# Single-residue edits to a nanobody against a Flavihumibacter cupin

The target was a cupin type-2 domain-containing protein from Flavihumibacter.

Target sequence: MLHLNDIPAKEFLPGLFGKMLHGESSTLGVWEIRKGAVIPEHSHVNEQITYITEGELQMTIGGKTTVFGPGNVQVIPPNVPHSGLALTDCRVIDSWTPVREAYR

Starting nanobody (numbered sequentially, not by an antibody scheme): QVQLVETGGGLVQAGGSLRLSCATSGFIDSGYYGGWYRQAPGKERELVASIYGRGTIVYADSVKGRFTISRDNAKNTISLEMNSLKPDDTAVYYCNIARLGDGLYNNWGQGTQVTVSS

Predicted structure:
Amino acid sequence: MLHLNDIPAKEFLPGLFGKMLHGESSTLGVWEIRKGAVIPEHSHVNEQITYITEGELQMTIGGKTTVFGPGNVQVIPPNVPHSGLALTDCRVIDSWTPVREAYR
Amino acid sequence: QVQLVETGGGLVQAGGSLRLSCATSGFIDSGYYGGWYRQAPGKERELVASIYGRGTIVYADSVKGRFTISRDNAKNTISLEMNSLKPDDTAVYYCNIARLGDGLYNNWGQGTQVTVSS
Repeated sequence: MLHLNDIPAKEFLPGLFGKMLHGESSTLGVWEIRKGAVIPEHSHVNEQITYITEGELQMTIGGKTTVFGPGNVQVIPPNVPHSGLALTDCRVIDSWTPVREAYR
Repeated sequence: QVQLVETGGGLVQAGGSLRLSCATSGFIDSGYYGGWYRQAPGKERELVASIYGRGTIVYADSVKGRFTISRDNAKNTISLEMNSLKPDDTAVYYCNIARLGDGLYNNWGQGTQVTVSS
């Protein structure tokens, strides 16, 4: 059993501080994102599920831009381009299936 | 691996101007995120300005109207024009270049000192 406090945070991109837990077939990421941080447009083979727990995160997913607030959830299918801009400090939970190797 | 070299730092009097430049050793395009960050002694590194794509630009509130970020993809450079400098702008300024895809690329320069005297 792990506690989030026992997982070291890492700055994966400027202003994107993440704690990653890798299983055999999936990754859970817990993010603290600083206001103004940019998540560059990208895609990956992993299906991603994004859950906003705090703040307002502007996301563009498959060309559609929406502002996500606390309680908003979204499935991002494999290979769909997506990007983000933190309008406030945000806390976000992501899952990826299969394991997100880039974050190991 | 792309190497980043910052230039343009130095000592300047309050109210003065400086232009920071970040040259990259590799090709960059509009898919790269570029930014300038700063860190004063005893403080966390903070965003100053960033640029992504064809014109998505973010400024820290403390520098809006005084600083301008720009990118020249043909010259593989990212620049920060700093006007109306204040002593509170004194810090080491770092260039950042990042790209996210199926993999992750995140690279920082060594930093350049900016000192603003009263």

All structures and outcomes described here were predicted by computation, and none was measured in an experiment.

## 1. N106D

N106D, in CDR3, was predicted to impair binding, and the starting design was retained. N106 had hydrogen-bonded to the backbone of target F12 and packed against target L13. The candidate could not be placed reliably on the target, so its contacts were unknown. Aspartate lacks the amide hydrogen-bond donor and brings a negative charge near target E11, either of which might account for the loss.

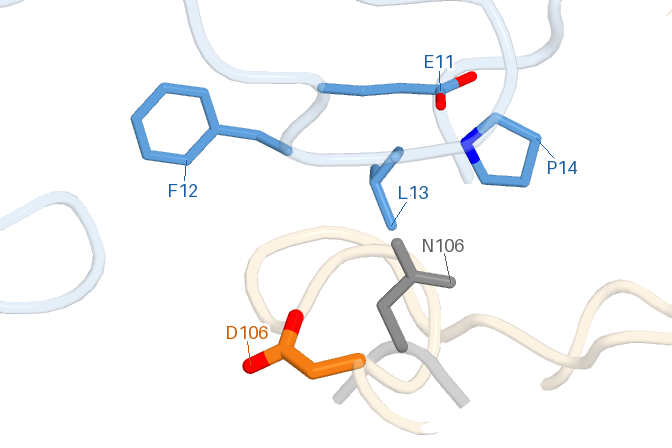
N106D laid onto the earlier design's pose near target E11, F12, L13 and P14, with the old side chain gray, the new one orange and target residues blue. Throughout, dashed lines are the polar contacts of just the one model drawn; the discussion ignores those that don't recur across predictions.

## 2. Y52T

With Y52T, in CDR2, computed binding went up, and this candidate became the best design so far. Y52 had rested against target V38, P40 and E41 and hydrogen-bonded to the E41 backbone, whereas threonine only grazed V38. Meanwhile, binder Y33 gained contact with target P40 and binder L100 lost it. Removing the bulky ring may have let neighboring residues settle better, despite the contacts given up.

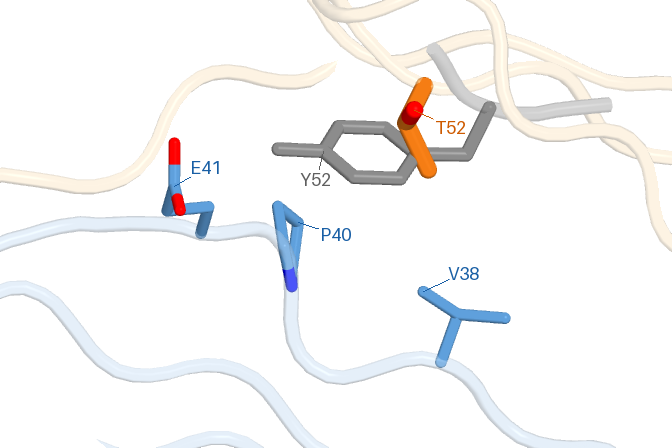
Y52T with target V38, P40 and E41.

## 3. Y33L

Y33L, in CDR1, gave a predicted gain and was carried forward alongside Y52T. Like tyrosine, leucine packed against target V38 and P40, and a smaller aliphatic side chain may have fitted this nonpolar patch more comfortably. Elsewhere, binder N106 gained a hydrogen bond to the backbone of target E11, while binder L104 and N106 lost contact with target L13.

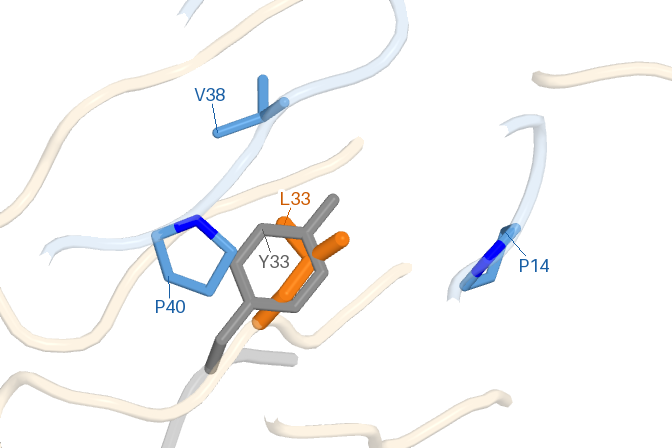
Y33L with target P14, V38 and P40.

## 4. L33I

L33I left computed binding about the same, so leucine stayed. Isoleucine kept the contacts with target V38 and P40, and binder L104 regained target L13. The patch appeared to accept either branching pattern in an aliphatic residue of this size.

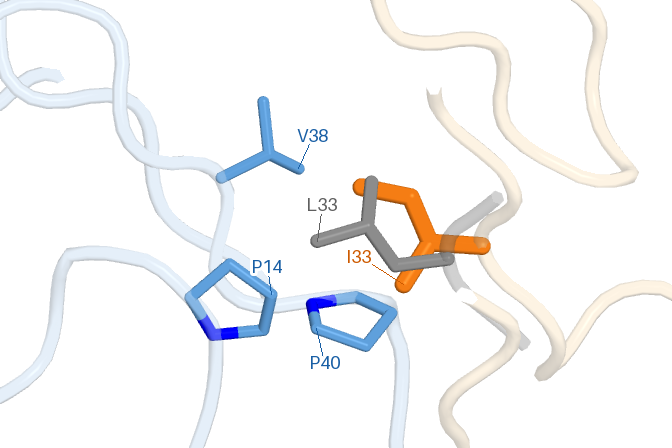
L33I with target P14, V38 and P40.

## 5. N96F

N96F, at the base of CDR3, was expected to hurt binding and was not kept. Both side chains lay against target P14, but the hydrogen bond from binder N106 to the target E11 backbone disappeared. Although aromatic rings often pack well on proline, this one reached no new partner and may have disturbed the neighboring CDR3 residues.

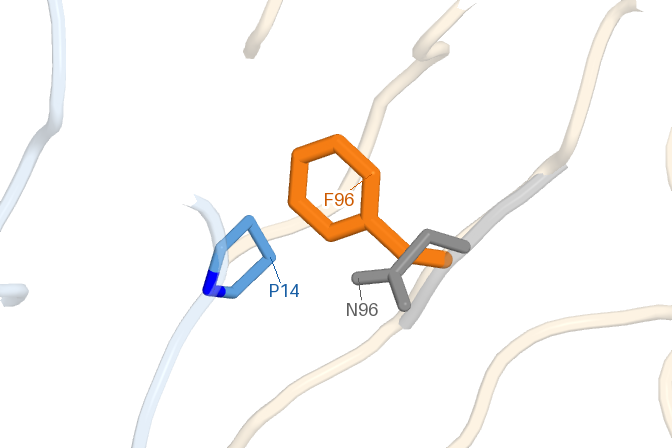
N96F with target P14.

## 6. Y32L

Y32L, in CDR1, made no appreciable difference to predicted binding and was set aside. Tyrosine and leucine each only brushed target P40, consistent with a position at the margin of the interface.

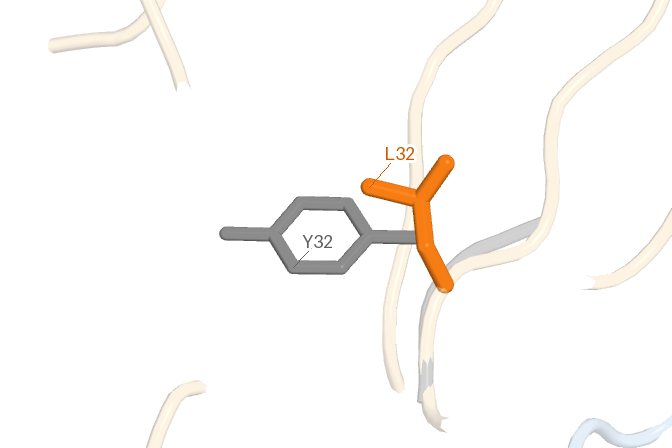
Y32L, with no target residue close enough to be drawn.

## 7. R54P

Computed binding was essentially unchanged by R54P, in CDR2, and arginine was retained. R54 had packed against target E41 and formed a salt bridge with it, while proline made no consistent contact with the target. The ion pair apparently contributed little, as is common for salt bridges exposed to water.

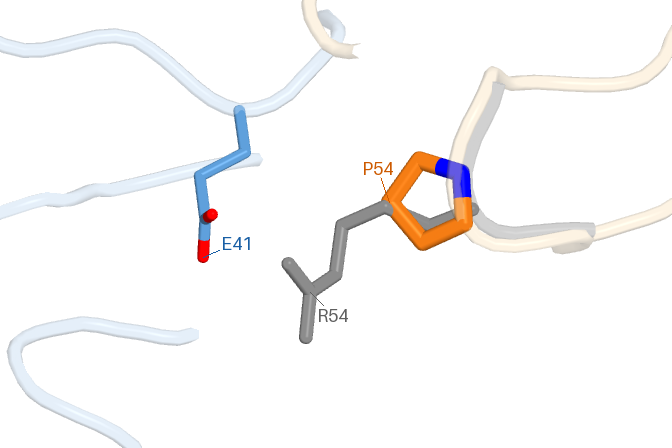
R54P with target E41.

## 8. V58I

V58I, in CDR2, was neutral for predicted binding and was not adopted. Valine had packed against target V38, whereas isoleucine met target L85, and binder L104 regained target L13. Trading one hydrophobic partner for another seemed to offer no net advantage.

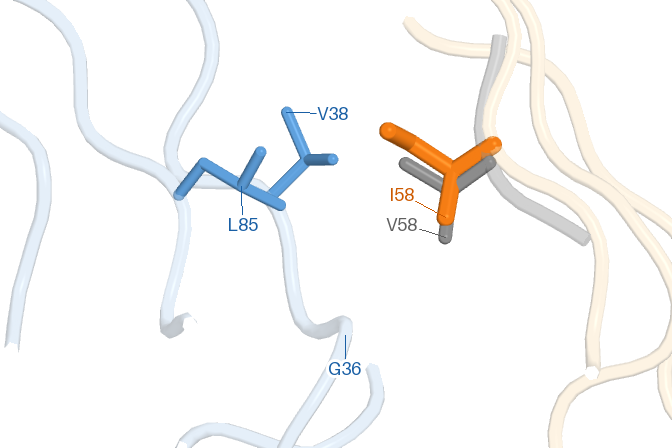
V58I with target G36, V38 and L85.

## 9. N106Y

N106Y caused a large predicted loss and was discarded. In the best design so far, N106 hydrogen-bonded to the backbone of target E11 and packed against target F12. Tyrosine instead hydrogen-bonded to the E11 side chain and lay against target L13 and P14. Together with N106D, this suggested that the target strand favored a small, neutral amide able to bond to its backbone.

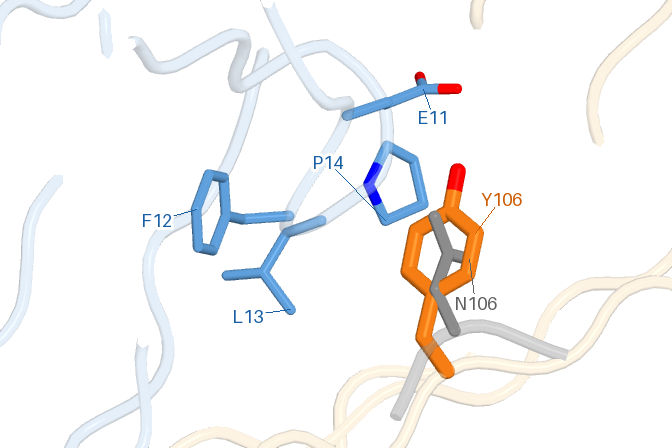
N106Y with target E11, F12, L13 and P14.

## 10. R54N

With R54N, computed binding held roughly level, and the edit was not kept. Asparagine made only glancing contact with target E41, in place of arginine's packing and salt bridge. As with proline, the result implied that a positive charge was dispensable here.

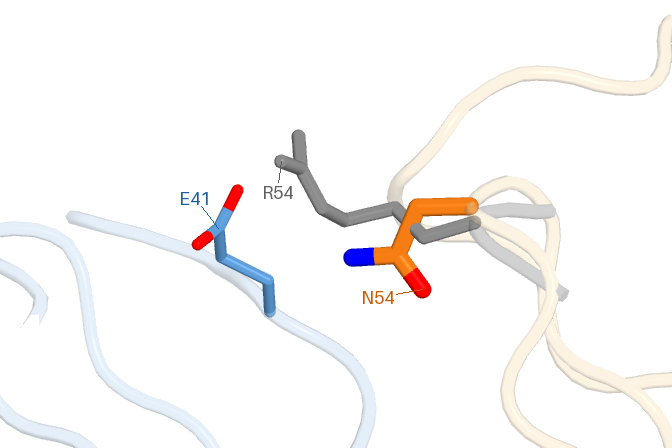
R54N with target E41.

## 11. G31F

G31F, in CDR1, was expected neither to help nor to hurt, so glycine remained. Both residues made only marginal contact with target P40 and E41. The added ring apparently found no surface to bury itself against.

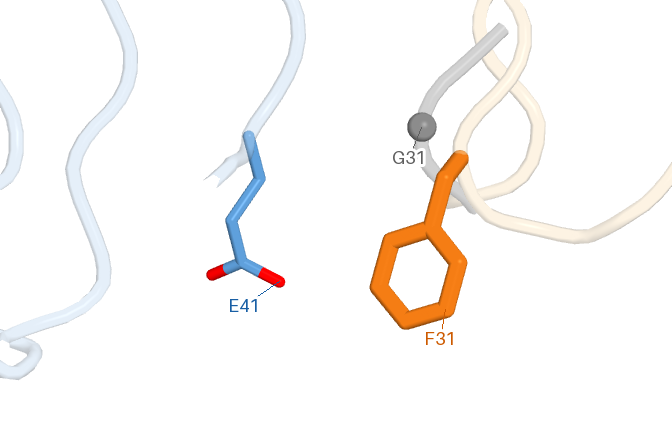
G31F with target E41.

## 12. N96Y

Computed binding went down sharply with N96Y, which was dropped. Tyrosine contacted target P14, as asparagine had, but binder N106 again lost its hydrogen bond to the target E11 backbone. Binder L100 also lost contact with target L13, while binder L104 gained it. These shifts suggested that the larger side chain unsettled CDR3.

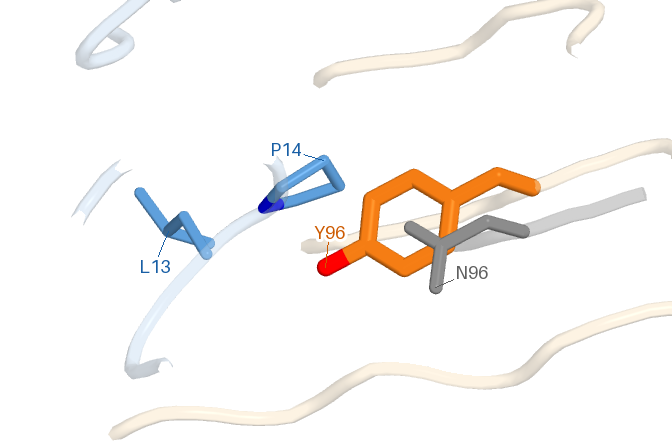
N96Y with target L13 and P14.

## 13. N96L

N96L was predicted to impair binding severely, and asparagine was again retained. Leucine still packed against target P14, and the bond from binder N106 to the target E11 backbone was lost once more. Leucine fared worse than the larger phenylalanine, so size alone could not explain the series. The position may have depended on asparagine's compact, polar amide, though the contacts did not establish why.

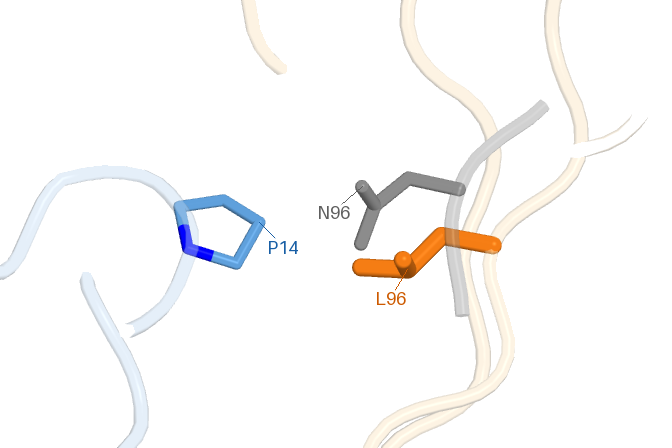
N96L with target P14.

## 14. S50K

S50K, in CDR2, produced a large predicted loss and was not carried forward. Serine had only skimmed target V38, whereas lysine packed against it and hydrogen-bonded to the backbone of target G36. The added contacts did not explain the result. One possibility was that confining a long, charged side chain beside a nonpolar patch cost more than the hydrogen bond returned.

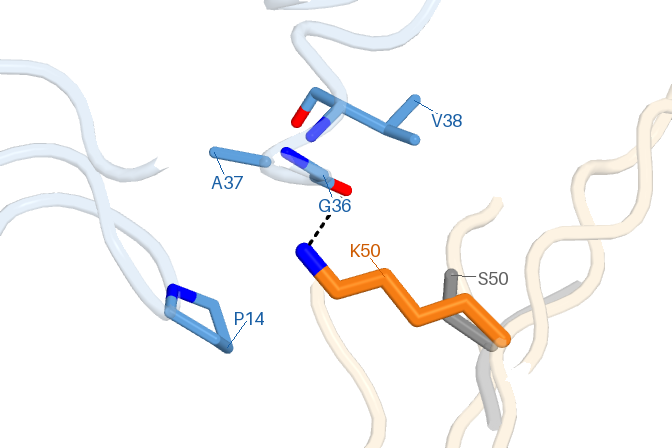
S50K with target P14, G36, A37 and V38.

## 15. G101Q

G101Q, in CDR3, was predicted to improve binding and joined Y52T+Y33L in the best design so far. Glycine had been only loosely in touch with target R100 and A102. Glutamine packed against target H42 and hydrogen-bonded to both the backbone and side chain of target S43, so its reach and amide probably anchored the binder to this polar loop.

Elsewhere, binder S30 gained a hydrogen bond to target E41, and binder V58 and L104 picked up target L85 and L13, respectively. The bond from binder N106 to the target E11 backbone was lost here too, indicating that it was not essential in itself.

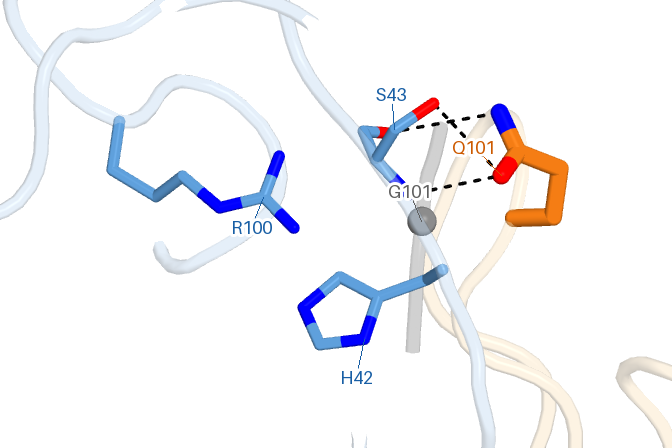
G101Q with target H42, S43 and R100.

## 16. Y32F

Y32F had little effect on computed binding and was not adopted. Tyrosine's faint contact with target P40 gave way to no persistent contact at all. In agreement with Y32L, the hydroxyl appeared unimportant.

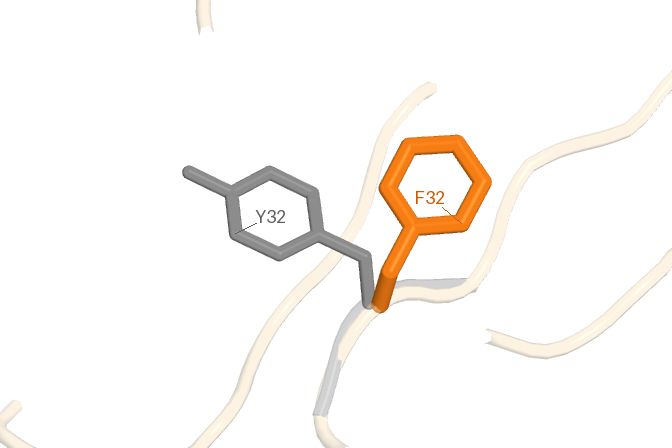
Y32F, with no target residue close enough to be drawn.

## 17. G103L

G103L, in CDR3, was expected to hurt binding greatly, and glycine was kept. Leucine packed against target F12 and Y103, where glycine had merely grazed target A102. Farther away, binder S30 lost its hydrogen bond to target E41, binder D61 lost its salt bridge with target K35, and binder V58 exchanged target G36 for V38. Such distant changes suggested that making room for leucine shifted the whole binder, or that the loop needed glycine's flexibility.

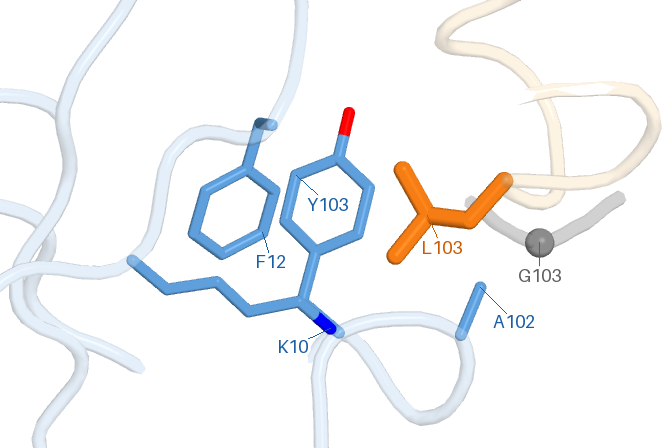
G103L with target K10, F12, A102 and Y103, with the old binder laid onto the new pose.

## 18. V58I

V58I, now made in the design carrying G101Q, again left computed binding about level, and valine stayed. Isoleucine preserved valine's contacts with target G36 and L85 and added target V38. The extra methyl group seemed to be accommodated without benefit.

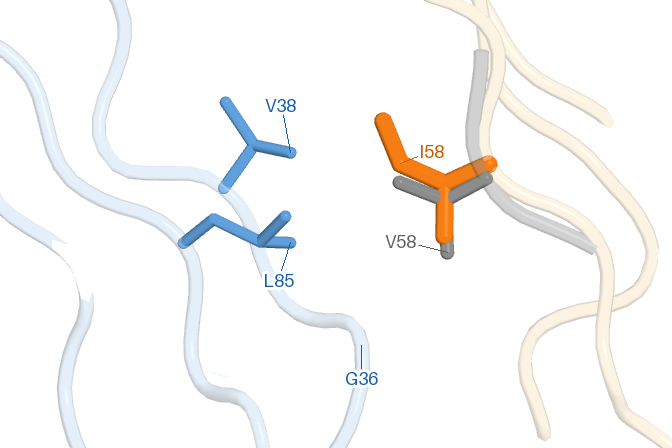
V58I with target G36, V38 and L85.

## The final design and what the target favors

The best design overall was Y33L+Y52T+G101Q. Its predicted binding was far better than that of the starting nanobody, and its interface was modelled with confidence.

Final sequence: QVQLVETGGGLVQAGGSLRLSCATSGFIDSGYLGGWYRQAPGKERELVASITGRGTIVYADSVKGRFTISRDNAKNTISLEMNSLKPDDTAVYYCNIARLQDGLYNNWGQGTQVTVSS

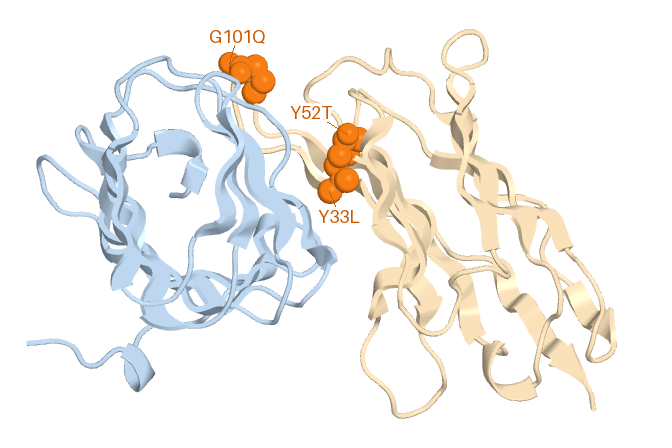
The whole final complex, with the target pale blue, the binder pale orange and the side chains that differ from the start shown as orange spheres.

The modelled interface rested largely on CDR3. Binder L100 packed against target L13, P40, H42 and Y103, and binder L104 against target F12 and L13. Framework residues Y37 and W108 met target P14, and L47 met target G36. Framework E44, R45 and D61 formed salt bridges with target R34, E11 and K35, respectively. None of these binder residues was edited, so their individual importance remained untested.

Among the edited positions, the predictions favored a medium aliphatic residue, leucine or isoleucine, at binder position 33 against target V38 and P40, with threonine rather than tyrosine at nearby position 52. They favored glutamine at binder position 101 to engage target H42 and S43. Asparagine was preferred both at position 96, beside target P14, and at position 106, along the backbone of target E11 and F12. Binder positions 31, 32, 54 and 58 tolerated the replacements tried.

The predictions argued against aromatic residues or leucine at binder position 96, aspartate or tyrosine at 106, lysine in place of the small S50, and leucine in place of G103. Added contacts alone were a poor guide, and the predictions favored side chains whose size and polarity suited the space the target left for them.